# Mutating a minibinder against LmbU

The target is LmbU, a protein from actinomycetes, and the sequence used here may represent a single domain of it.

Target sequence: MHIPAGLTFESWLHIGRNLKLITNSSAWWLGDWLVYGESRFPDRYRLVLEETALDYQTLRNYAWVARRFPAWRRRDALSLQHHAETAALPEAEQDRWLSRAEKEKWSTRRLRAELRQFRELTGAVPRKPPTKVVVSLAEGRGEAWSQAAEAARMPLPDWIAKVLDEAAADAG

The site is a mostly helical surface near the start of this sequence, where aromatic and aliphatic side chains lie beside charged ones. The starting design, a 79-residue minibinder, faced it with helices 1 and 3.

Starting sequence: SPYAAQKELMVKLNRVSLTLLREEARDPEARRLIDELRAELDEIERLDPRSLEEWQRVFARLASVFAKFIEIDDRFVAQ

The predicted pose of the binder on its target:
């Protein structure tokens, strides 16, 4: 840990907490912007990817959590990631878990561990591992996709996910 | 600073939103409200916050611009 010249340790901790609060607000705001822009800003992910160090999956996660938690259900004392840990649950369960985490000041790691333990004790089915899909490409198609991803300035896996997410949204 | 980079991003994204909405807005009141928000962004962009309190106010103002954008869209454009 490096403390800048002229600061006490307590002042440094105070600055760190305020930075975290502002960063969390920016993540929620960005998620809200992405959710709202779904039908209005066809290049919204590209614009954000060009301006930040964030990757596509992180932006998708922000949007997903923002969609699951309207502003009045968000806990200022908890991070976006705390909400993300509960986002797949029904609203009543989300509220119960977040209330406990807020009251007892749990980290996200503690919240995740408590959720895992609860699922184990109640016999709940574990979350499925991520779906993995393998596609064998005809000659030349892999190069075309790589060129398209490079033109979009994103890694090929991120580009693939973006294109398929857009197609799935249009089909639904 | 990380604050300045975040401010720049939020200003840019709010401008994109307001520009697109203004192109769709036909009601003169909606267009006036959008122009007020664009002026608010111009003012925010010129700010040079020097404290954490000043930065918090800047980000609250930026969030408010977006909230007001949604209200205008709901009342005048998305109908």
């Amino acid at each position: 840990m490096h403390i800048p010249a002229g600061l006490t340790f307590e002042s440094w901790l105070h600055i760190g907490r305020n930075l975290k609060l502002i960063t969390n607000s920016s993540a929620w705001w960005l998620g809200d912007w992405l959710v709202y822009g779904e039908s209005r800003f066809p290049d919204r992910y590209r614009l954000v990817l060009e301006e930040t160090a964030l990757d596509y999956q992180t932006l998708r996660n922000y949007a997903w959590v923002a969609r699951r938690f309207p502003a009045w259900r968000r806990r200022d004392a908890l991070s976006l990631q705390h909400h993300a840990e509960t986002a797949a649950l029904p609203e009543a369960e989300q509220d119960r878990w977040l209330s406990r985490a807020e009251k007892e000041k749990w980290s996200t790691r503690r919240l995740r561990a408590e959720l895992r333990q609860f699922r184990e004790l109640t016999g709940a089915v574990p979350r499925k591992p991520p779906t993995k899909v393998v596609v064998s490409l005809a000659e030349g198609r892999g190069e075309a996709w790589s060129q398209a991803a490079e033109a979009a300035r994103m890694p090929l896996p991120d580009w693939i996910a973006k294109v398929l997410d857009e197609a799935a949204a249009d089909a639904g | 600073s990380p604050y300045a980079a975040q401010k720049e991003l939020m200003v840019k994204l709010n401008r994109v939103s307001l520009t697109l909405l203004r192109e769709e807005a036909r009601d003169p009141e909606a267009r006036r409200l959008i122009d007020e928000l664009r002026a608010e962004l111009d003012e925010i962009e010129r700010l040079d916050p020097r404290s954490l309190e000043e930065w918090q106010r800047v980000f609250a103002r930026l969030a408010s611009v977006f909230a007001k954008f949604i209200e205008i869209d709901d009342r005048f454009v998305a109908q």

All structures and effects on binding described here were computed by a structure prediction model, and none was measured. Each design was made from the current lead, the best so far, and compared with it.

## D73E

With D73E in binder helix 3, predicted affinity was far lower. D73 had hydrogen-bonded to target Y36, rested against it and formed a salt bridge with target R40, whereas the mutant could not be placed reliably. Glutamate keeps the charge but adds a methylene, which suggests that the acid's reach matters.

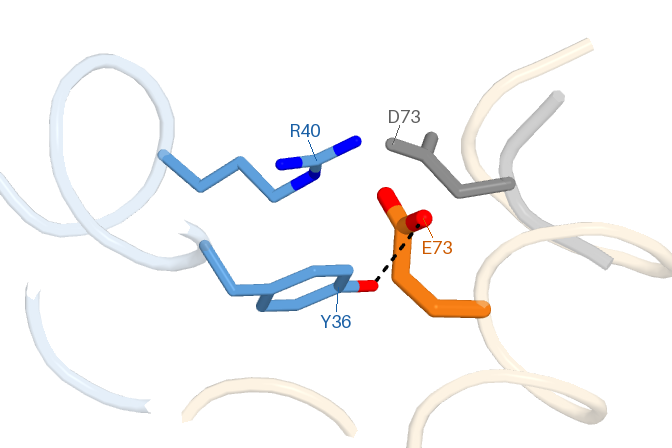
D73E, with the old side chain in gray, the new one in orange and target Y36 and R40 in blue. The close-ups each come from a single predicted structure, whose polar contacts are dashed; the text follows the consensus of the predictions, so the two can differ.

## D73F

D73F also ranked far worse than the starting design, and its binding mode was uncertain. Phenylalanine could in principle lie against target Y36, but it can replace neither the hydrogen bond to that residue nor the salt bridge to target R40.

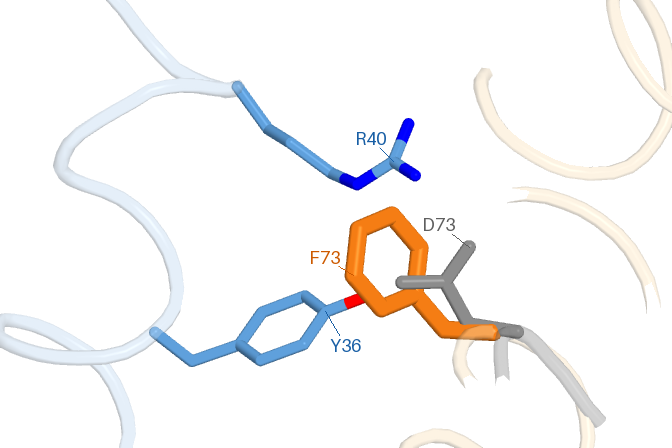
D73F overlaid on the earlier pose, beside target Y36 and R40.

## Q56A

Q56A, in helix 3, came out about level in the prediction and was not kept. Q56 had touched target I22; alanine touched both I22 and N18, while binder Q6 lost its hydrogen bond to target S26. The long polar side chain at position 56 appears dispensable.

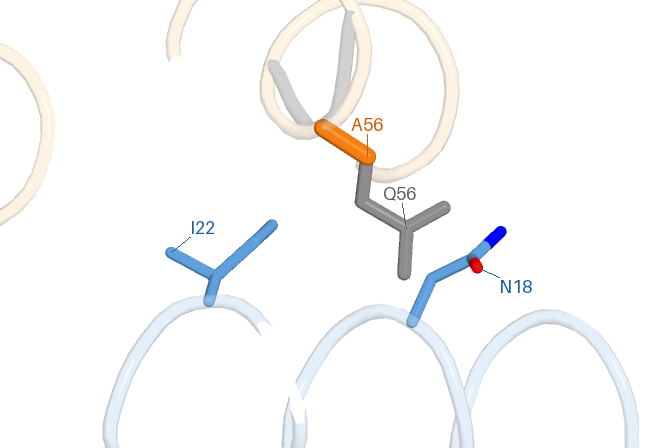
Q56A near target N18 and I22, with the old binder overlaid on the new pose.

## D73Q

The modelled interaction got much weaker with D73Q, and no dependable complex emerged. Glutamine can form hydrogen bonds, but it is longer than aspartate and neutral, so it probably could not engage target Y36 and R40 in the same way.

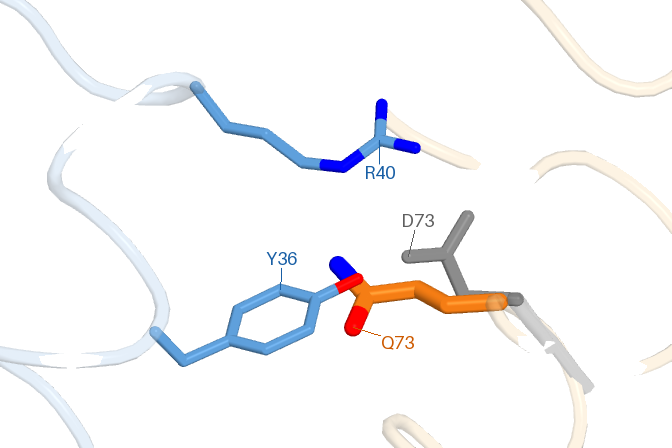
D73Q overlaid on the earlier pose, with target Y36 and R40.

## L62A

L62A, in helix 3, ranked better and became the current lead. L62 had only grazed target W29, and alanine made no consistent target contact. Elsewhere, binder Q6 gained contact with target I22 and binder F69 with target F41, while binder F66 lost contact with target D32. The benefit may be indirect, with a smaller side chain letting the helices settle differently against the target.

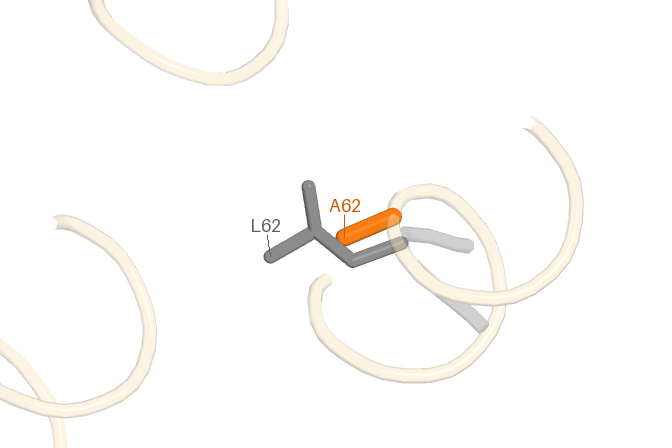
L62A, with no target residue near enough to be drawn.

## D73F on the L62A lead

Added to the new lead, D73F came out behind in the prediction. The binder adopted a different pose, in which F73 lay against target W29 and W33 instead of making aspartate's polar links to Y36 and R40. Finding aromatic partners apparently did not make up for losing the original arrangement.

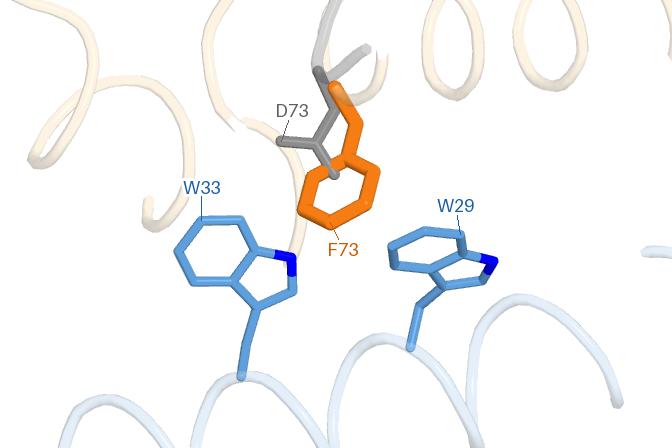
D73F with target W29 and W33, the old binder overlaid on the new pose.

## L13Q

Predicted affinity fell sharply with L13Q in helix 1, leaving the binder's placement unresolved. L13 had nestled among target W29, W33 and V48, with a backbone hydrogen bond to W33. Burying a polar amide in such a hydrophobic patch is probably costly, because it must shed water with few partners to replace it.

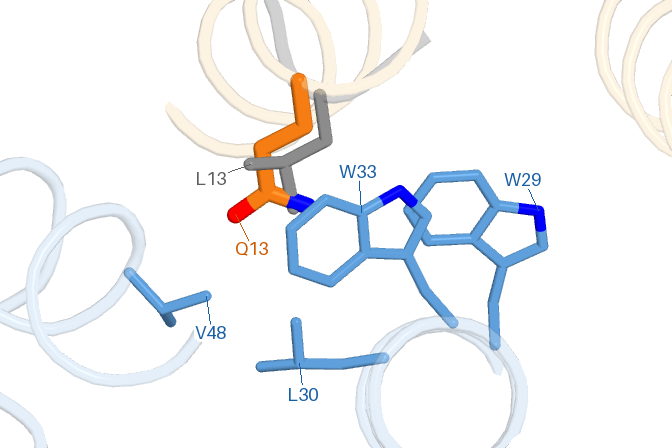
L13Q overlaid on the earlier pose, among target W29, L30, W33 and V48.

## K12R

K12R, in helix 1, ranked worse. Arginine preserved lysine's contact and salt bridge with target E51, but the backbone hydrogen bond from binder L13 to target W33 disappeared. The bulkier charged group may have disturbed the neighbouring fit while adding nothing new.

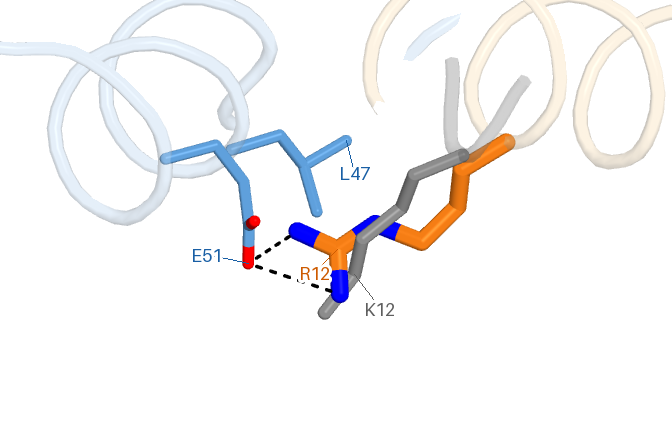
K12R beside target L47 and E51.

## D73Y

D73Y came out far behind in the prediction, without a trustworthy binding mode. Tyrosine offers a hydroxyl, but its large neutral ring seems a poor substitute for the compact acid that linked target Y36 and R40.

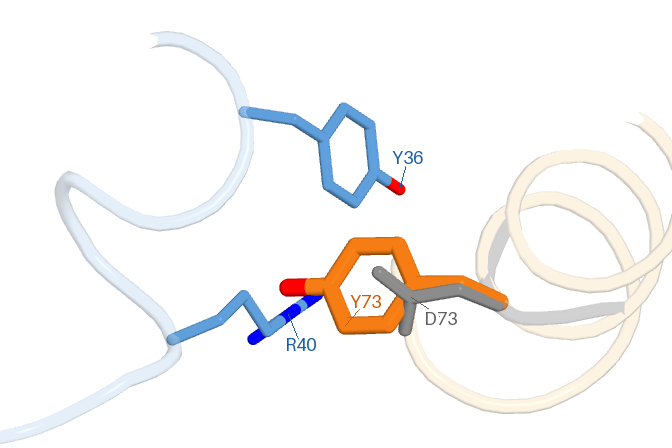
D73Y overlaid on the earlier pose, next to target Y36 and R40.

## I70L

With I70L in helix 3, the modelled interaction got much weaker. Leucine still touched target Y36, as isoleucine had, but the binder shifted and its S17 lost contact with target F41. These side chains are isomers that differ in where they branch, so shape seems to matter here beyond hydrophobicity.

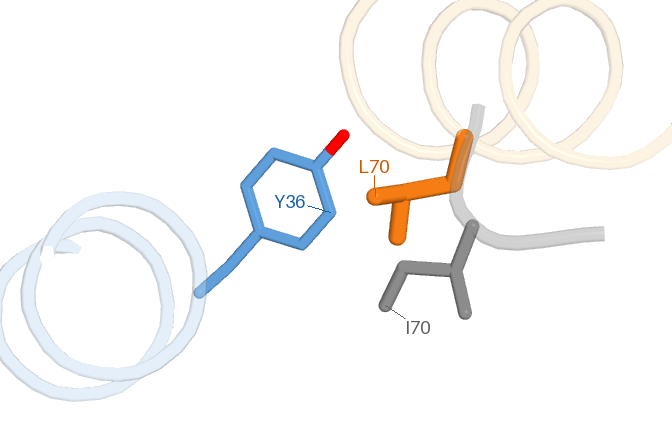
I70L beside target Y36.

## M10F

Predicted affinity was lower with M10F in helix 1. Phenylalanine kept methionine's contact with target W29 and also reached S26, while binder L13 lost its backbone hydrogen bond to target W33. A rigid ring may fit less comfortably than flexible methionine, even though it touches more of the target.

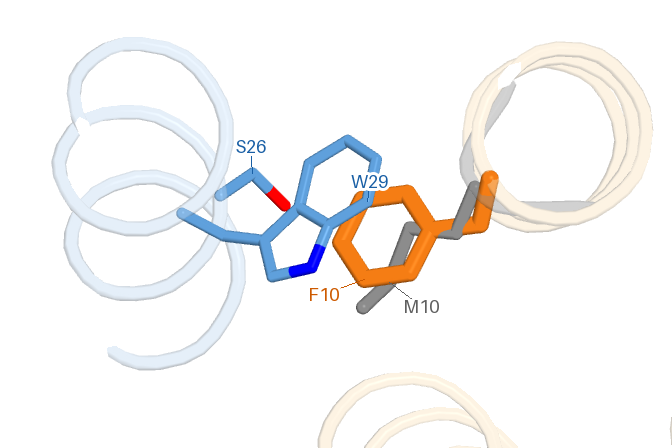
M10F with target S26 and W29.

## F69W

F69W, in helix 3, ranked far worse. F69 had sat against target Y36 and F41, whereas the mutant gave no reliable complex. The larger indole ring may not fit the space beside those aromatic residues.

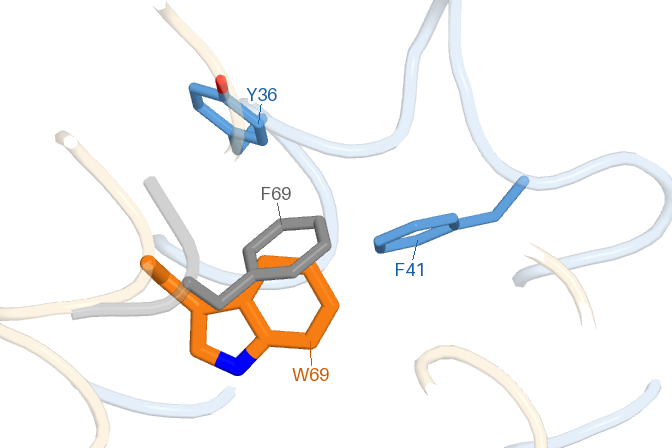
F69W overlaid on the earlier pose, with target Y36 and F41.

## M10G

M10G made the modelled interaction much weaker and left the pose in doubt. Glycine removes the side chain that met target W29 and also tends to destabilize helices. Either effect could account for the drop.

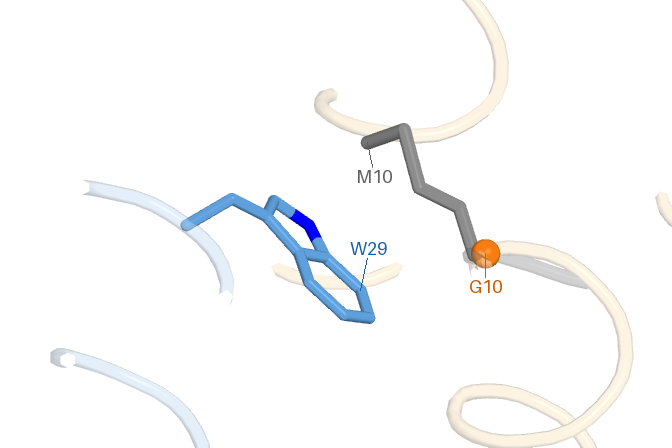
M10G beside target W29.

## S17D

S17D, in helix 1, came out ahead in the prediction and joined L62A in the current lead. Serine had hydrogen-bonded to target W33 and touched F41. Aspartate kept the hydrogen bond, rested against W33 instead of F41 and added a salt bridge to target R44, a plausible source of the gain.

Elsewhere, binder F66 regained target D32, binder Q6 lost target I22, and binder L13 lost its backbone hydrogen bond to target W33. That bond had also vanished with K12R and M10F, so its loss alone does not determine the outcome.

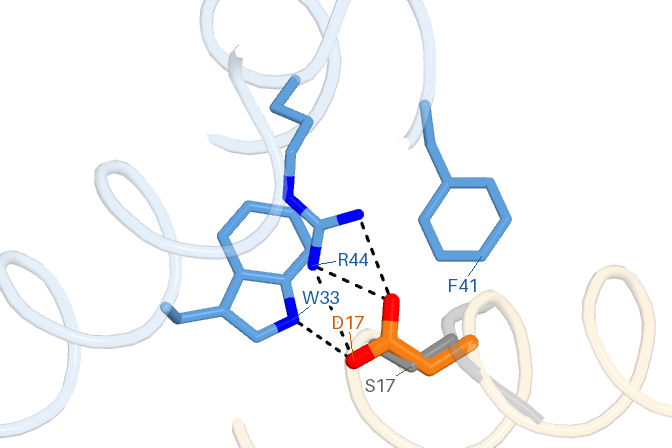
S17D with target W33, F41 and R44.

## I70F

On the L62A/S17D lead, I70F gave far lower predicted affinity. Isoleucine had leaned on target Y36, but the mutant could not be positioned with any certainty. Together with I70L, this suggests a snug fit that tolerates neither different branching nor a large ring.

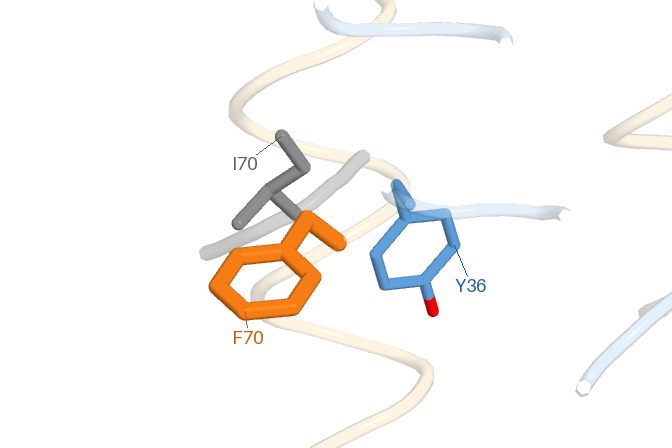
I70F next to target Y36.

## F66V

F66V, in helix 3, fell far behind in the prediction and yielded no well-defined complex. F66 had spanned target W29, D32, W33 and Y36. Valine is hydrophobic too, but probably too short to cover this central patch.

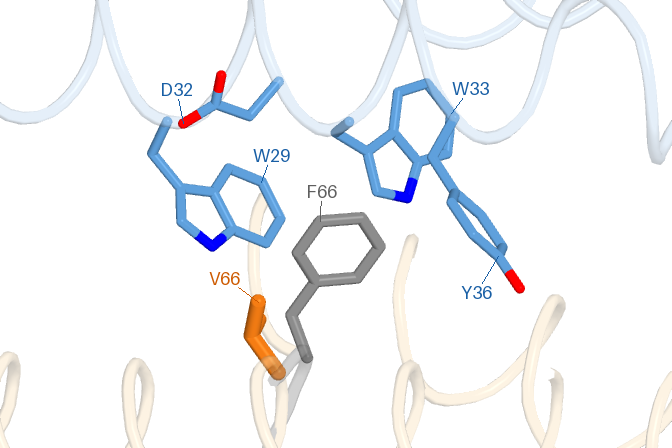
F66V overlaid on the earlier pose, facing target W29, D32, W33 and Y36.

## V16Y

Predicted affinity was higher with V16Y in helix 1, and the mutation was carried into the current lead. Valine had only brushed target L47. Tyrosine lay against it and hydrogen-bonded to the backbone of P42 in a target loop, while binder F59 gained contacts with target S25 and W29. The longer side chain probably helped by bringing both a ring and a hydroxyl to surface that valine could hardly reach.

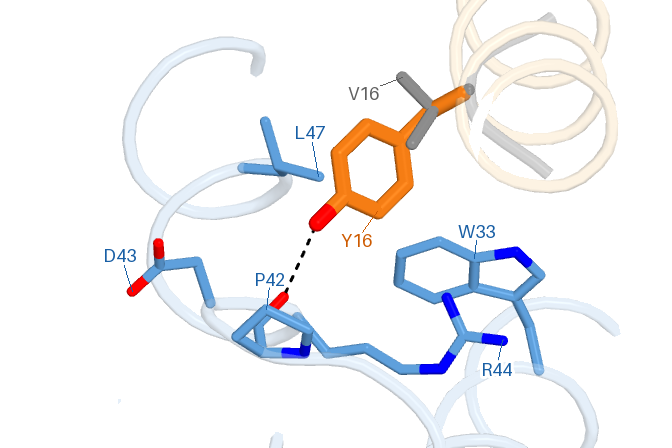
V16Y with target W33, P42, D43, R44 and L47.

## D73F on the V16Y/S17D/L62A lead

In this background, D73F ranked far worse, with no credible placement on the target. The mutations gained elsewhere apparently could not compensate for removing aspartate's links to target Y36 and R40.

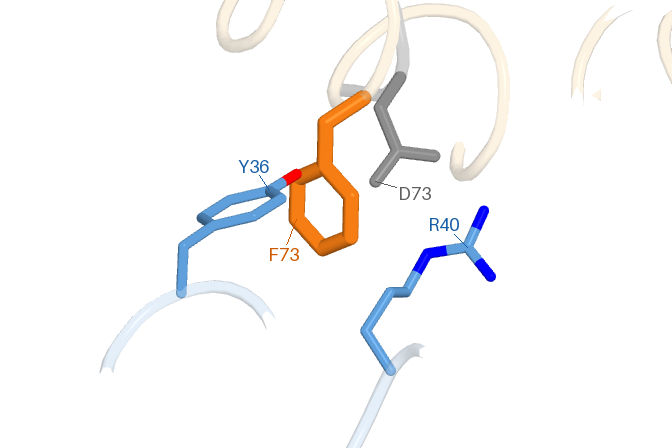
D73F overlaid on the preceding lead's pose, near target Y36 and R40.

## V16Y/S17D/L62A

The best design overall carried V16Y/S17D/L62A. It ranked far better than the start, and its interface was predicted with confidence.

Final sequence: SPYAAQKELMVKLNRYDLTLLREEARDPEARRLIDELRAELDEIERLDPRSLEEWQRVFARAASVFAKFIEIDDRFVAQ

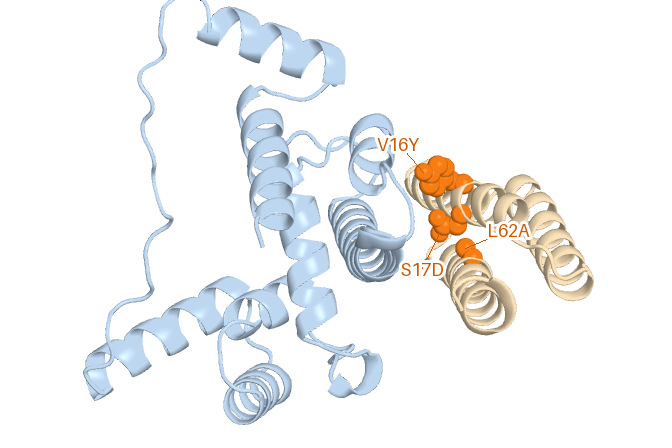
The whole final complex, with the target in pale blue, the binder in pale orange and the V16Y/S17D/L62A side chains as orange spheres.

## What LmbU wants from a binder

The predictions favor a closely fitted hydrophobic centre. On binder helix 1, flexible M10 meets target W29, and aliphatic L13 sits among target W29, W33 and V48. On helix 3, the ring of F66 spans target W29 to Y36, F69 meets target Y36 and F41, and β-branched I70 rests against Y36.

Around that centre, they favor polar groups with the appropriate reach: a short acid at binder position 73 for target Y36 and R40, aspartate at 17 for target W33 and R44, tyrosine at 16 for target L47 and the P42 backbone, and lysine over arginine at 12 for target E51. Alanine was preferred to leucine at binder position 62 and tolerated at 56.

The predictions argue against lengthening or neutralizing binder D73, making L13 polar, shrinking M10 or F66, enlarging M10 or F69, and reshaping I70. Even conservative mutations at established contacts lowered predicted affinity, whereas the gains came from positions where the side chain had been small or scarcely engaged.